# Substitutions in a minibinder against ribonuclease P protein

The target is the ribonuclease P protein component from the Patescibacteria group: MLPKKQRIKKGDFAELIRSGRSFYSPNLTLRAMKDNREVKTKSLMAVVVSKKVATKAVTRNFLKRRLKYALVKKSKELRNGFLIAFWLKKDLSKTKYADFEAEVVALLKQANLLNA

The starting design is an 84-residue minibinder: QGPVYNSLLKNGATRDDAEYFVAFLAFFKENGVDVTELERKLQGANYEQAMKILKDFAEELGRKDPSKKRTADLVLFFAEWWEQ

Structure prediction before any mutation:
Amino acid sequence: MLPKKQRIKKGDFAELIRSGRSFYSPNLTLRAMKDNREVKTKSLMAVVVSKKVATKAVTRNFLKRRLKYALVKKSKELRNGFLIAFWLKKDLSKTKYADFEAEVVALLKQANLLNA
Amino acid sequence: QGPVYNSLLKNGATRDDAEYFVAFLAFFKENGVDVTELERKLQGANYEQAMKILKDFAEELGRKDPSKKRTADLVLFFAEWWEQ
């Protein structure tokens, strides 16, 4: 997970559920909305790997770290002022990182979350 | 806020938790899901009971109605996040 100041809080998550838009790829889902309360701050993020996707905690933590790493690599291109949540639909622990990153970037582009 | 919100507060939920459950009800309704039974079961529930009721409802919904599978999965995803 990202630093505490970049983590989605419970109240923010309720709003994301109510008002966000979902974008889908074969192995990932992204949900995002504009955060009207914090116009100039970095986007707040949540990364979730379900126990149904990977039963072992070590596997879930590995997948979370991969997703965070991809997001950090794209951080300068990421638009500010959004609430963004990612979840994995499959255990991607044996997938090449390059393929995983390409899918993350494709979702970010689909959601218009990258600066032009 | 409504009867479910007030019932959850009365039974010990925080305001954030009560808003969370109301957001799920709204999300289900927006996606064409009848929440009458869910709302009835949530009356009188504390936080732990309400979370189990919500997750059970979502799992059954996804199993019984393929057109609602994405909606159900998203709710289960957010419920799991909330419990962290």

The target site includes a helical stretch bearing Lys10, Phe13, Ala14 and Ile17, strands bearing Tyr24, Arg31, Val48 and Trp87, and a loop bearing Ser50, Lys51 and Lys52. It mixes nonpolar surface with positively charged side chains.

All structures and binding effects here are computed predictions, not measurements. Each candidate makes one substitution in the running best, which is initially the starting design.

## 1. F27I

Q: Binder Phe27, in helix 2, rests against target Ile17. What is the expected affinity change for the F27I variant?

A: A large predicted decrease. No reliable bound arrangement emerges, so contacts cannot explain the loss. Isoleucine is also nonpolar, which suggests that the ring's reach or shape matters.

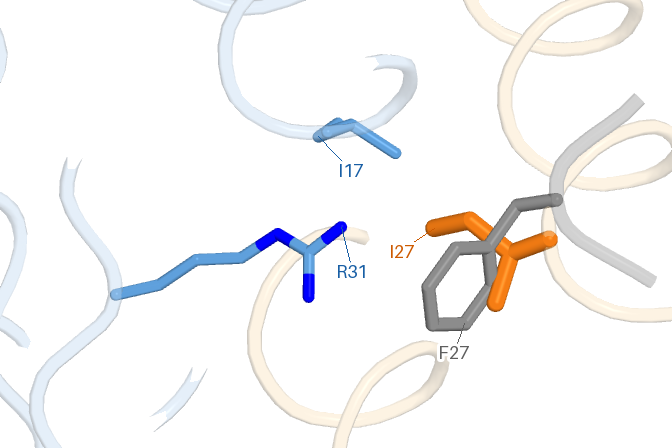
F27I near target Ile17 and Arg31, with the old side chain gray, the new one orange and target residues blue. Here and below, any dashes link polar atoms that lie close in one sampled model; the text counts only contacts that most of the models share.

## 2. F77N

Q: Binder Phe77, in helix 5, lies against target Trp87. Does F77N improve binding, or is it a liability?

A: Neither; it is predicted to be neutral. Asn77 still meets target Trp87, although binder Ala23, Phe27 and Leu74 lose contacts. The ring at position 77 appears dispensable.

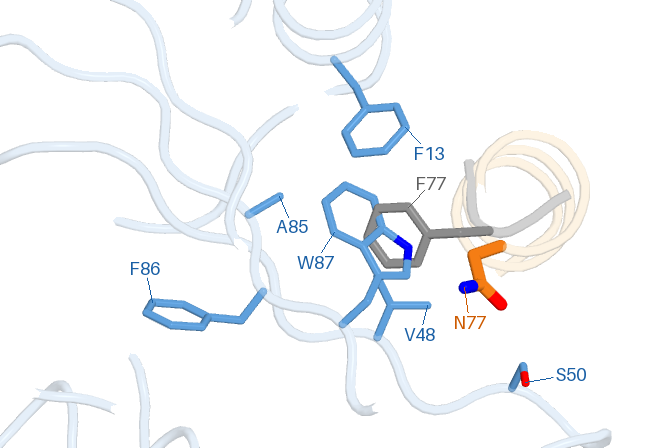
F77N with target Phe13, Val48, Ser50 and Trp87.

## 3. F78W

Q: Binder Phe78, in helix 5, touches target Phe13, Ile17 and Arg31. Assuming the F78W variant were built, would it beat the running best?

A: Probably not; it is predicted to fall short. Its placement on the target is uncertain. Tryptophan's larger ring system may not fit the space.

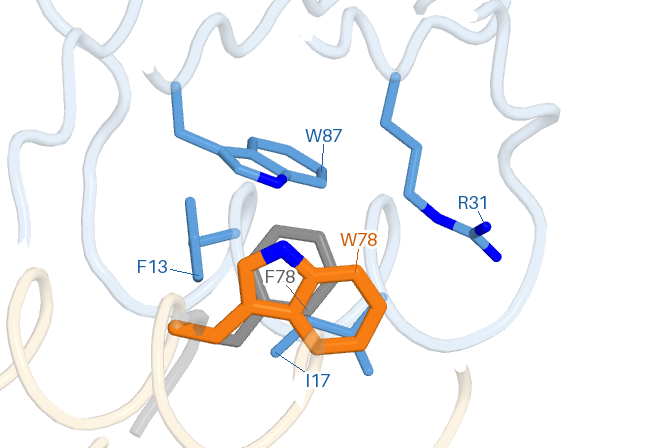
F78W among target Phe13, Ile17, Arg31 and Trp87.

## 4. D73L

Q: Binder Asp73, in helix 5, has no consistent partner on the target. Suppose D73L were introduced. What would happen to binding?

A: Probably little change at all. Leu73 finds no lasting contact in the model either, so its nonpolar surface apparently goes unused.

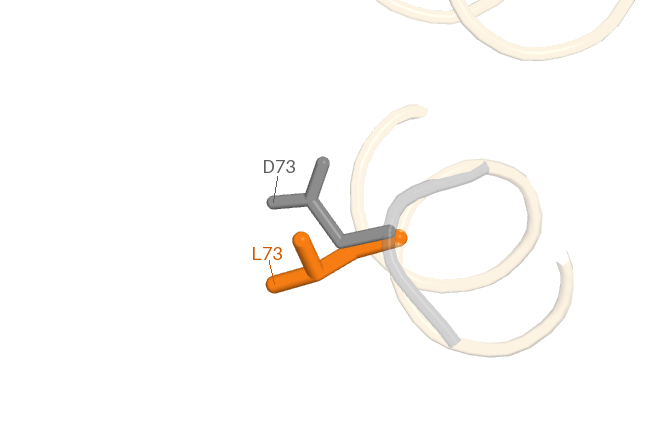
D73L, with no target residue close enough to be drawn.

## 5. F78V

Q: Binder Phe78 sits against target Phe13, Ile17 and Arg31. Up, down or flat: how does F78V affect binding?

A: Flat, by prediction. Val78 keeps target Phe13 and Ile17 and trades Arg31 for Trp87. This position seems to accept a smaller nonpolar side chain more readily than a larger one.

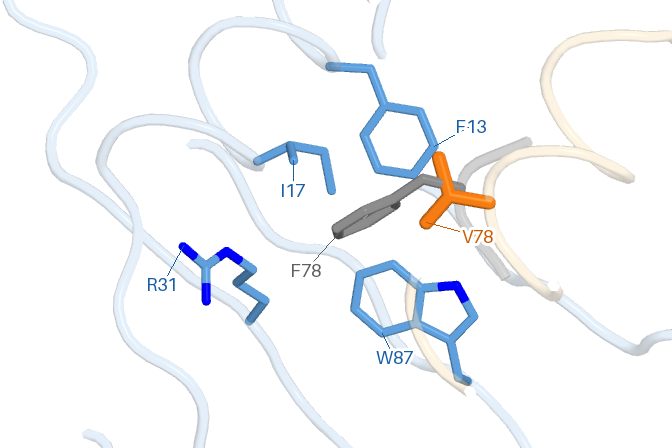
F78V among target Phe13, Ile17, Arg31 and Trp87.

## 6. E59D

Q: Binder Glu59, in helix 4, forms a salt bridge with target Lys52. What would you expect if E59D were tested?

A: Expect roughly unchanged binding. Asp59 is shorter but keeps the charge and the salt bridge, which probably explains the tie.

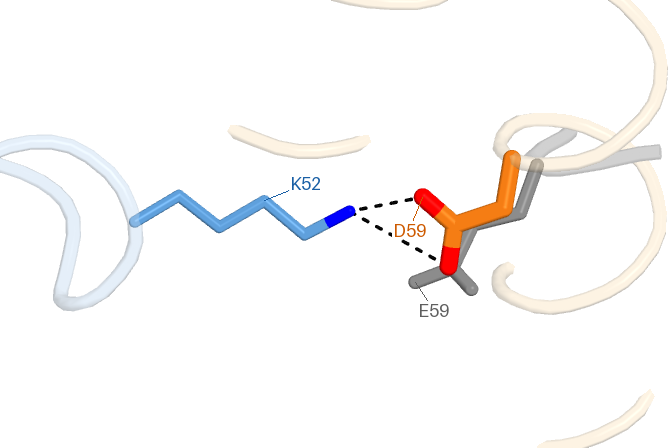
E59D beside target Lys52.

## 7. W81D

Q: Binder Trp81, in helix 5, nestles among target Ile8, Lys10, Phe13, Ala46 and Val48. What is the expected affinity change for W81D?

A: A predicted decrease, with no dependable model of the complex. A small, charged group is probably a poor replacement for a broad ring on this mostly nonpolar patch. The starting design remains the running best.

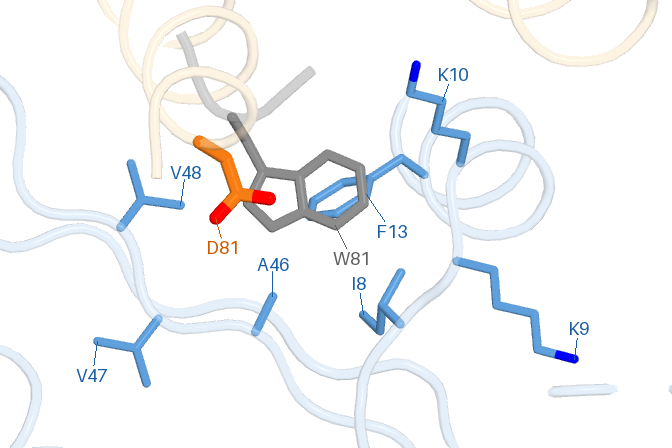
W81D among target Ile8, Lys10, Phe13, Ala46 and Val48.

## 8. L74E

Q: Binder Leu74, in helix 5, leans on target Trp87. Does L74E improve binding, or is it a liability?

A: It improves predicted binding and is carried forward. Glu74 keeps the contact with target Trp87, and both touches and hydrogen-bonds to Tyr24. Binder Phe77 also gains contact with target Lys89, and binder Trp82 with target Ala14. Glutamate plausibly suits this spot because its carbon stem can lie against a ring while its tip accepts a hydrogen bond.

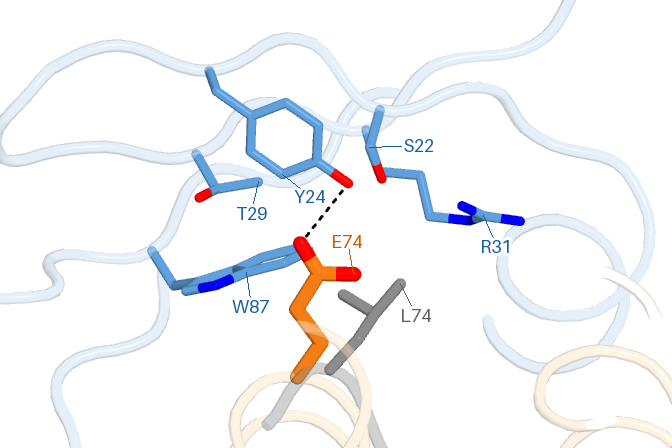
L74E with target Ser22, Tyr24, Thr29, Arg31 and Trp87.

## 9. W81I

Q: Binder Trp81 covers target Ile8, Lys10, Phe13, Ala46 and Val48. If the W81I variant were built, would it beat the running best?

A: Probably not; its computed binding is weaker. Ile81 reaches only target Phe13 and Val48. Binder Trp82 also loses contacts, while binder Tyr20 gains some. Since aspartate and isoleucine both fall short, tryptophan's breadth seems to matter beyond its nonpolar character.

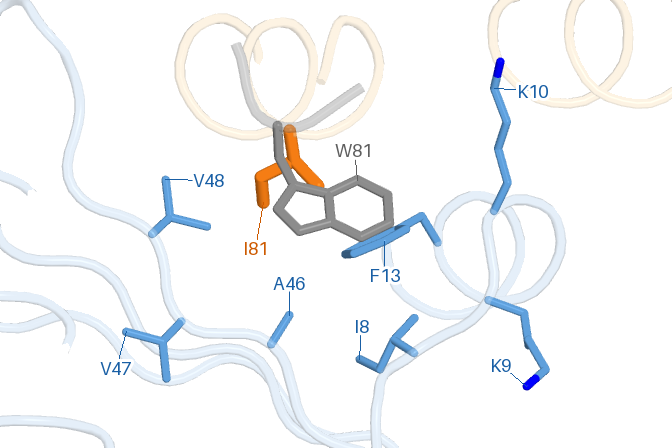
W81I among target Ile8, Lys10, Phe13, Ala46 and Val48.

## 10. A23Y

Q: Binder Ala23, in helix 2, touches target Ile17 in the running best. Suppose A23Y were introduced. What would happen to binding?

A: It is predicted to weaken greatly, and the binder can no longer be placed with confidence. Alanine may allow a close approach to the target helix that tyrosine blocks.

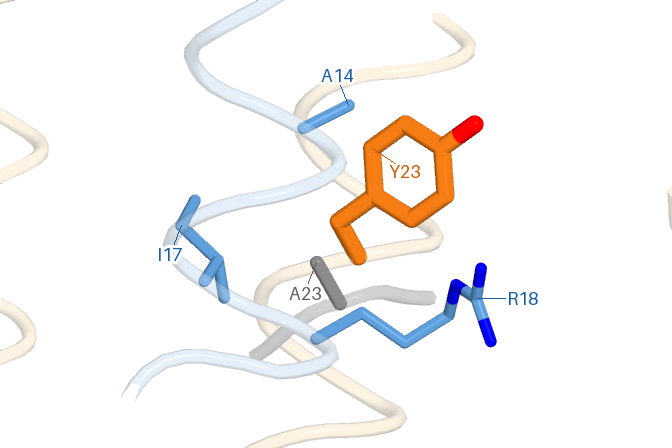
A23Y near target Ala14, Ile17 and Arg18.

## 11. Q84V

Q: Gln84, in the loop that ends the binder, only grazes target Lys64. Up, down or flat: how does Q84V affect binding?

A: Down, by prediction. Val84 grazes the same lysine, so local contacts do not explain the result. Elsewhere, binder Glu74 and Trp82 lose contacts while binder Asp17 and Tyr20 gain some.

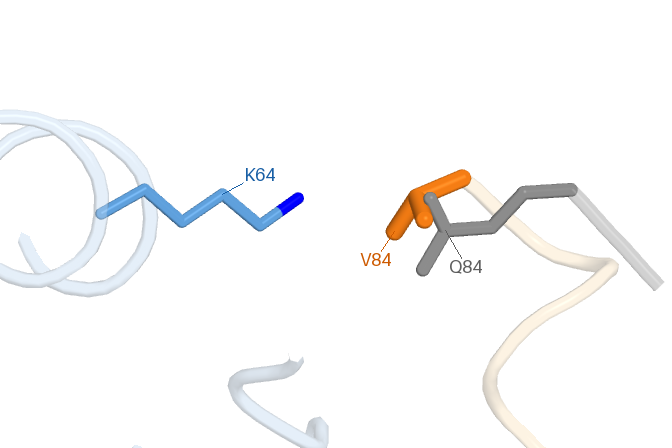
Q84V beside target Lys64.

## 12. E74I

Q: Binder Glu74 hydrogen-bonds to target Tyr24 and rests against both Tyr24 and Trp87. What would you expect if E74I were tested?

A: Expect weaker binding. Ile74 keeps target Trp87 but loses Tyr24, and the contacts that binder Phe77 and Trp82 gained with L74E disappear. A likely factor is that isoleucine's side chain, like leucine's, cannot hydrogen-bond.

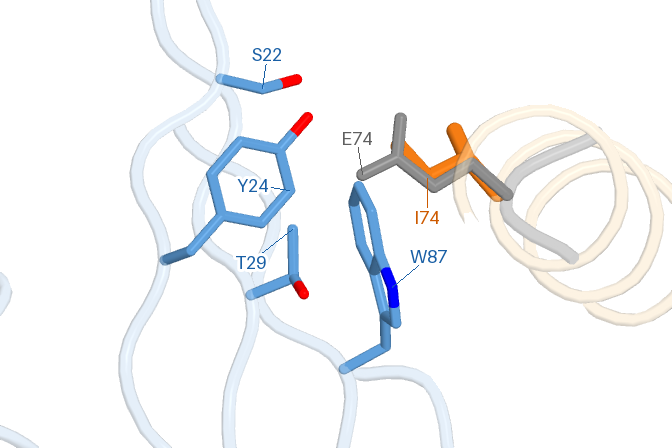
E74I with target Ser22, Tyr24, Thr29 and Trp87.

## 13. E74W

Q: Binder Glu74 still engages target Tyr24 and Trp87. What is the expected affinity change for E74W?

A: A large predicted decrease. Trp74 hydrogen-bonds to target Tyr24 and spreads over Ser22, Thr29, Leu30 and Arg31, but leaves Trp87. Binder Phe77 loses target Ser50, Val53 and Lys89. The hydrogen bond alone seems insufficient, and glutamate's slimmer shape or negative charge may also be needed.

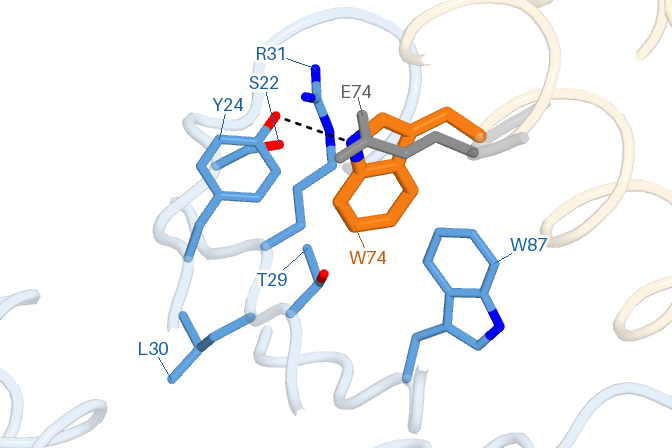
E74W with target Ser22, Tyr24, Thr29, Leu30, Arg31 and Trp87.

## 14. E80D

Q: Binder Glu80, in helix 5, touches target Ser50 and hydrogen-bonds to it and to the backbone of Lys51. Does E80D improve binding, or is it a liability?

A: Neither; it is modelled as neutral, so Glu80 stays. Asp80 holds target Ser50 but loses Lys51. A new hydrogen bond from binder Gln84 to target Lys64 may compensate.

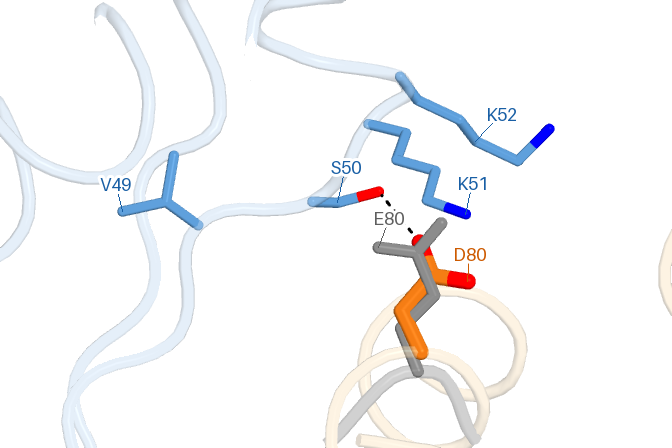
E80D beside target Val49, Ser50, Lys51 and Lys52.

## 15. F27V

Q: In the running best, binder Phe27 contacts target Ile17 and Arg31. If the F27V variant were built, would it bind better?

A: Probably not; it is predicted to fall far short. Val27 keeps target Ile17 but misses Arg31. Together with F27I, this suggests that shorter, branched side chains cannot replace the ring.

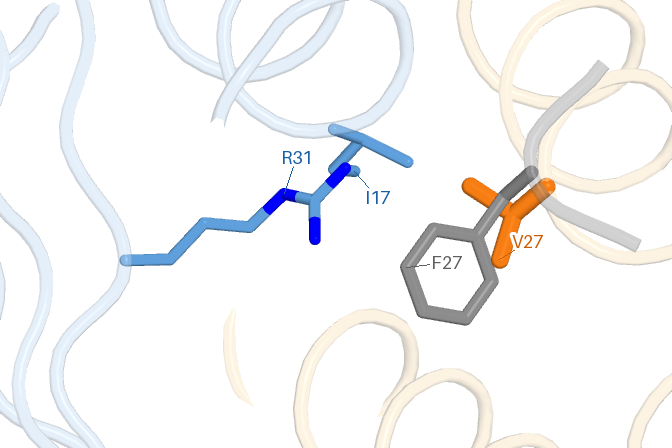
F27V near target Ile17 and Arg31.

## 16. F77V

Q: Binder Phe77 now touches target Ser50, Val53, Trp87 and Lys89. Suppose F77V were introduced. What would happen to binding?

A: It is predicted to improve, and F77V joins L74E in the running best. Val77 sits against target Val48 and Trp87. The gain comes even though binder Glu74 loses its packing against target Tyr24 and binder Glu80 its hydrogen bond to target Ser50. With asparagine neutral in the starting design, a side chain both compact and nonpolar may fit best.

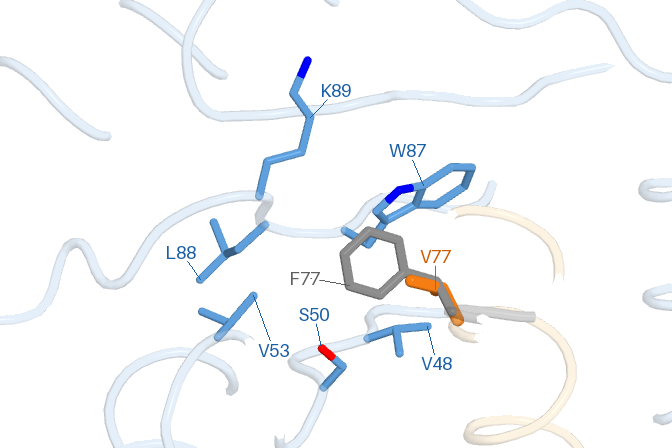
F77V with target Val48, Ser50, Val53, Trp87 and Lys89.

## 17. W82D

Q: Binder Trp82, in helix 5, lies along target Lys10 and makes a backbone hydrogen bond with it. Up, down or flat: how does W82D affect binding?

A: Up, by prediction, and W82D is carried forward. Asp82 forms a salt bridge with target Lys10, as binder Asp17 now does too. Binder Glu80 regains its hydrogen bond to target Ser50, and binder Gln84 adds one to the backbone of target Val47. Pairing with the lysine's charge probably serves better than laying a ring against it.

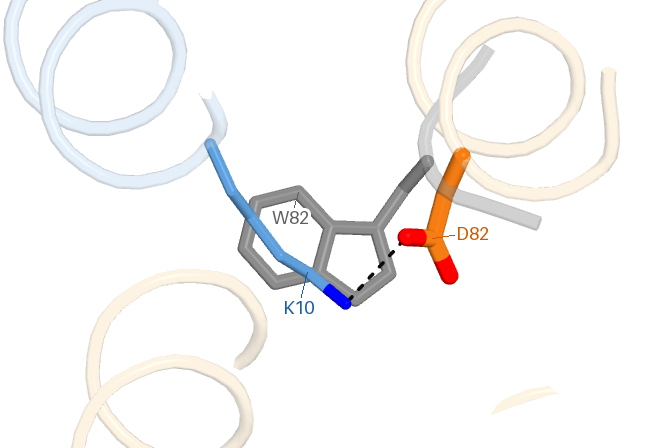
W82D beside target Lys10.

## 18. E30Q

Q: Binder Glu30, in helix 2, makes no persistent contact with the target. What would you expect if E30Q were tested?

A: Expect roughly unchanged binding, so Glu30 stays. Gln30 hydrogen-bonds to the backbone of target Arg18, but this may merely replace a bond to water.

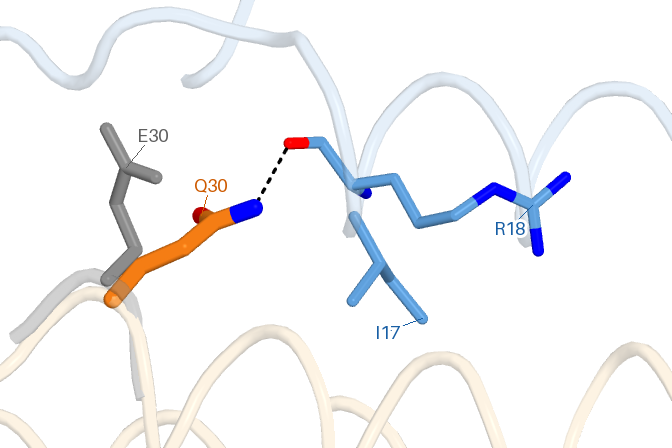
E30Q near target Ile17 and Arg18.

## The overall best design

Candidate 17, carrying L74E, F77V and W82D, is the overall best. It is predicted to bind far better than the starting design, and its interface is modelled with confidence.

Its sequence is: QGPVYNSLLKNGATRDDAEYFVAFLAFFKENGVDVTELERKLQGANYEQAMKILKDFAEELGRKDPSKKRTADEVLVFAEWDEQ

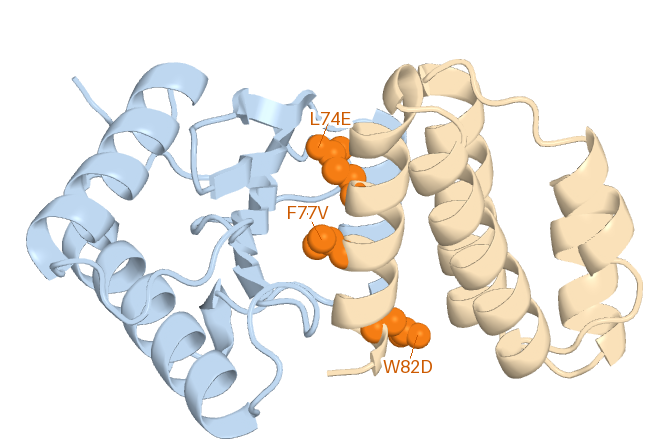
The final complex, with the target pale blue, the binder pale orange and the side chains changed by L74E, F77V and W82D as orange spheres.

## What this target wants from a binder

The predictions favor a closely fitted nonpolar core from binder helices 2 and 5. Position 81 prefers tryptophan over the patch around target Phe13 and Val48, and position 27 prefers phenylalanine against target Ile17 and Arg31. Small alanine suits position 23, and compact valine suits position 77 beside target Val48 and Trp87. Position 78 accepts phenylalanine or valine.

Around that core, they favor acidic and polar binder side chains with specific partners: Glu74 for target Tyr24, Asp82 for target Lys10, glutamate or aspartate at 80 for target Ser50, and Gln84 near target Val47 and Lys64.

They argue against shrinking binder positions 27 or 81, putting bulkier rings at 23, 74 or 78, and replacing Glu74 or Gln84 with branched nonpolar residues.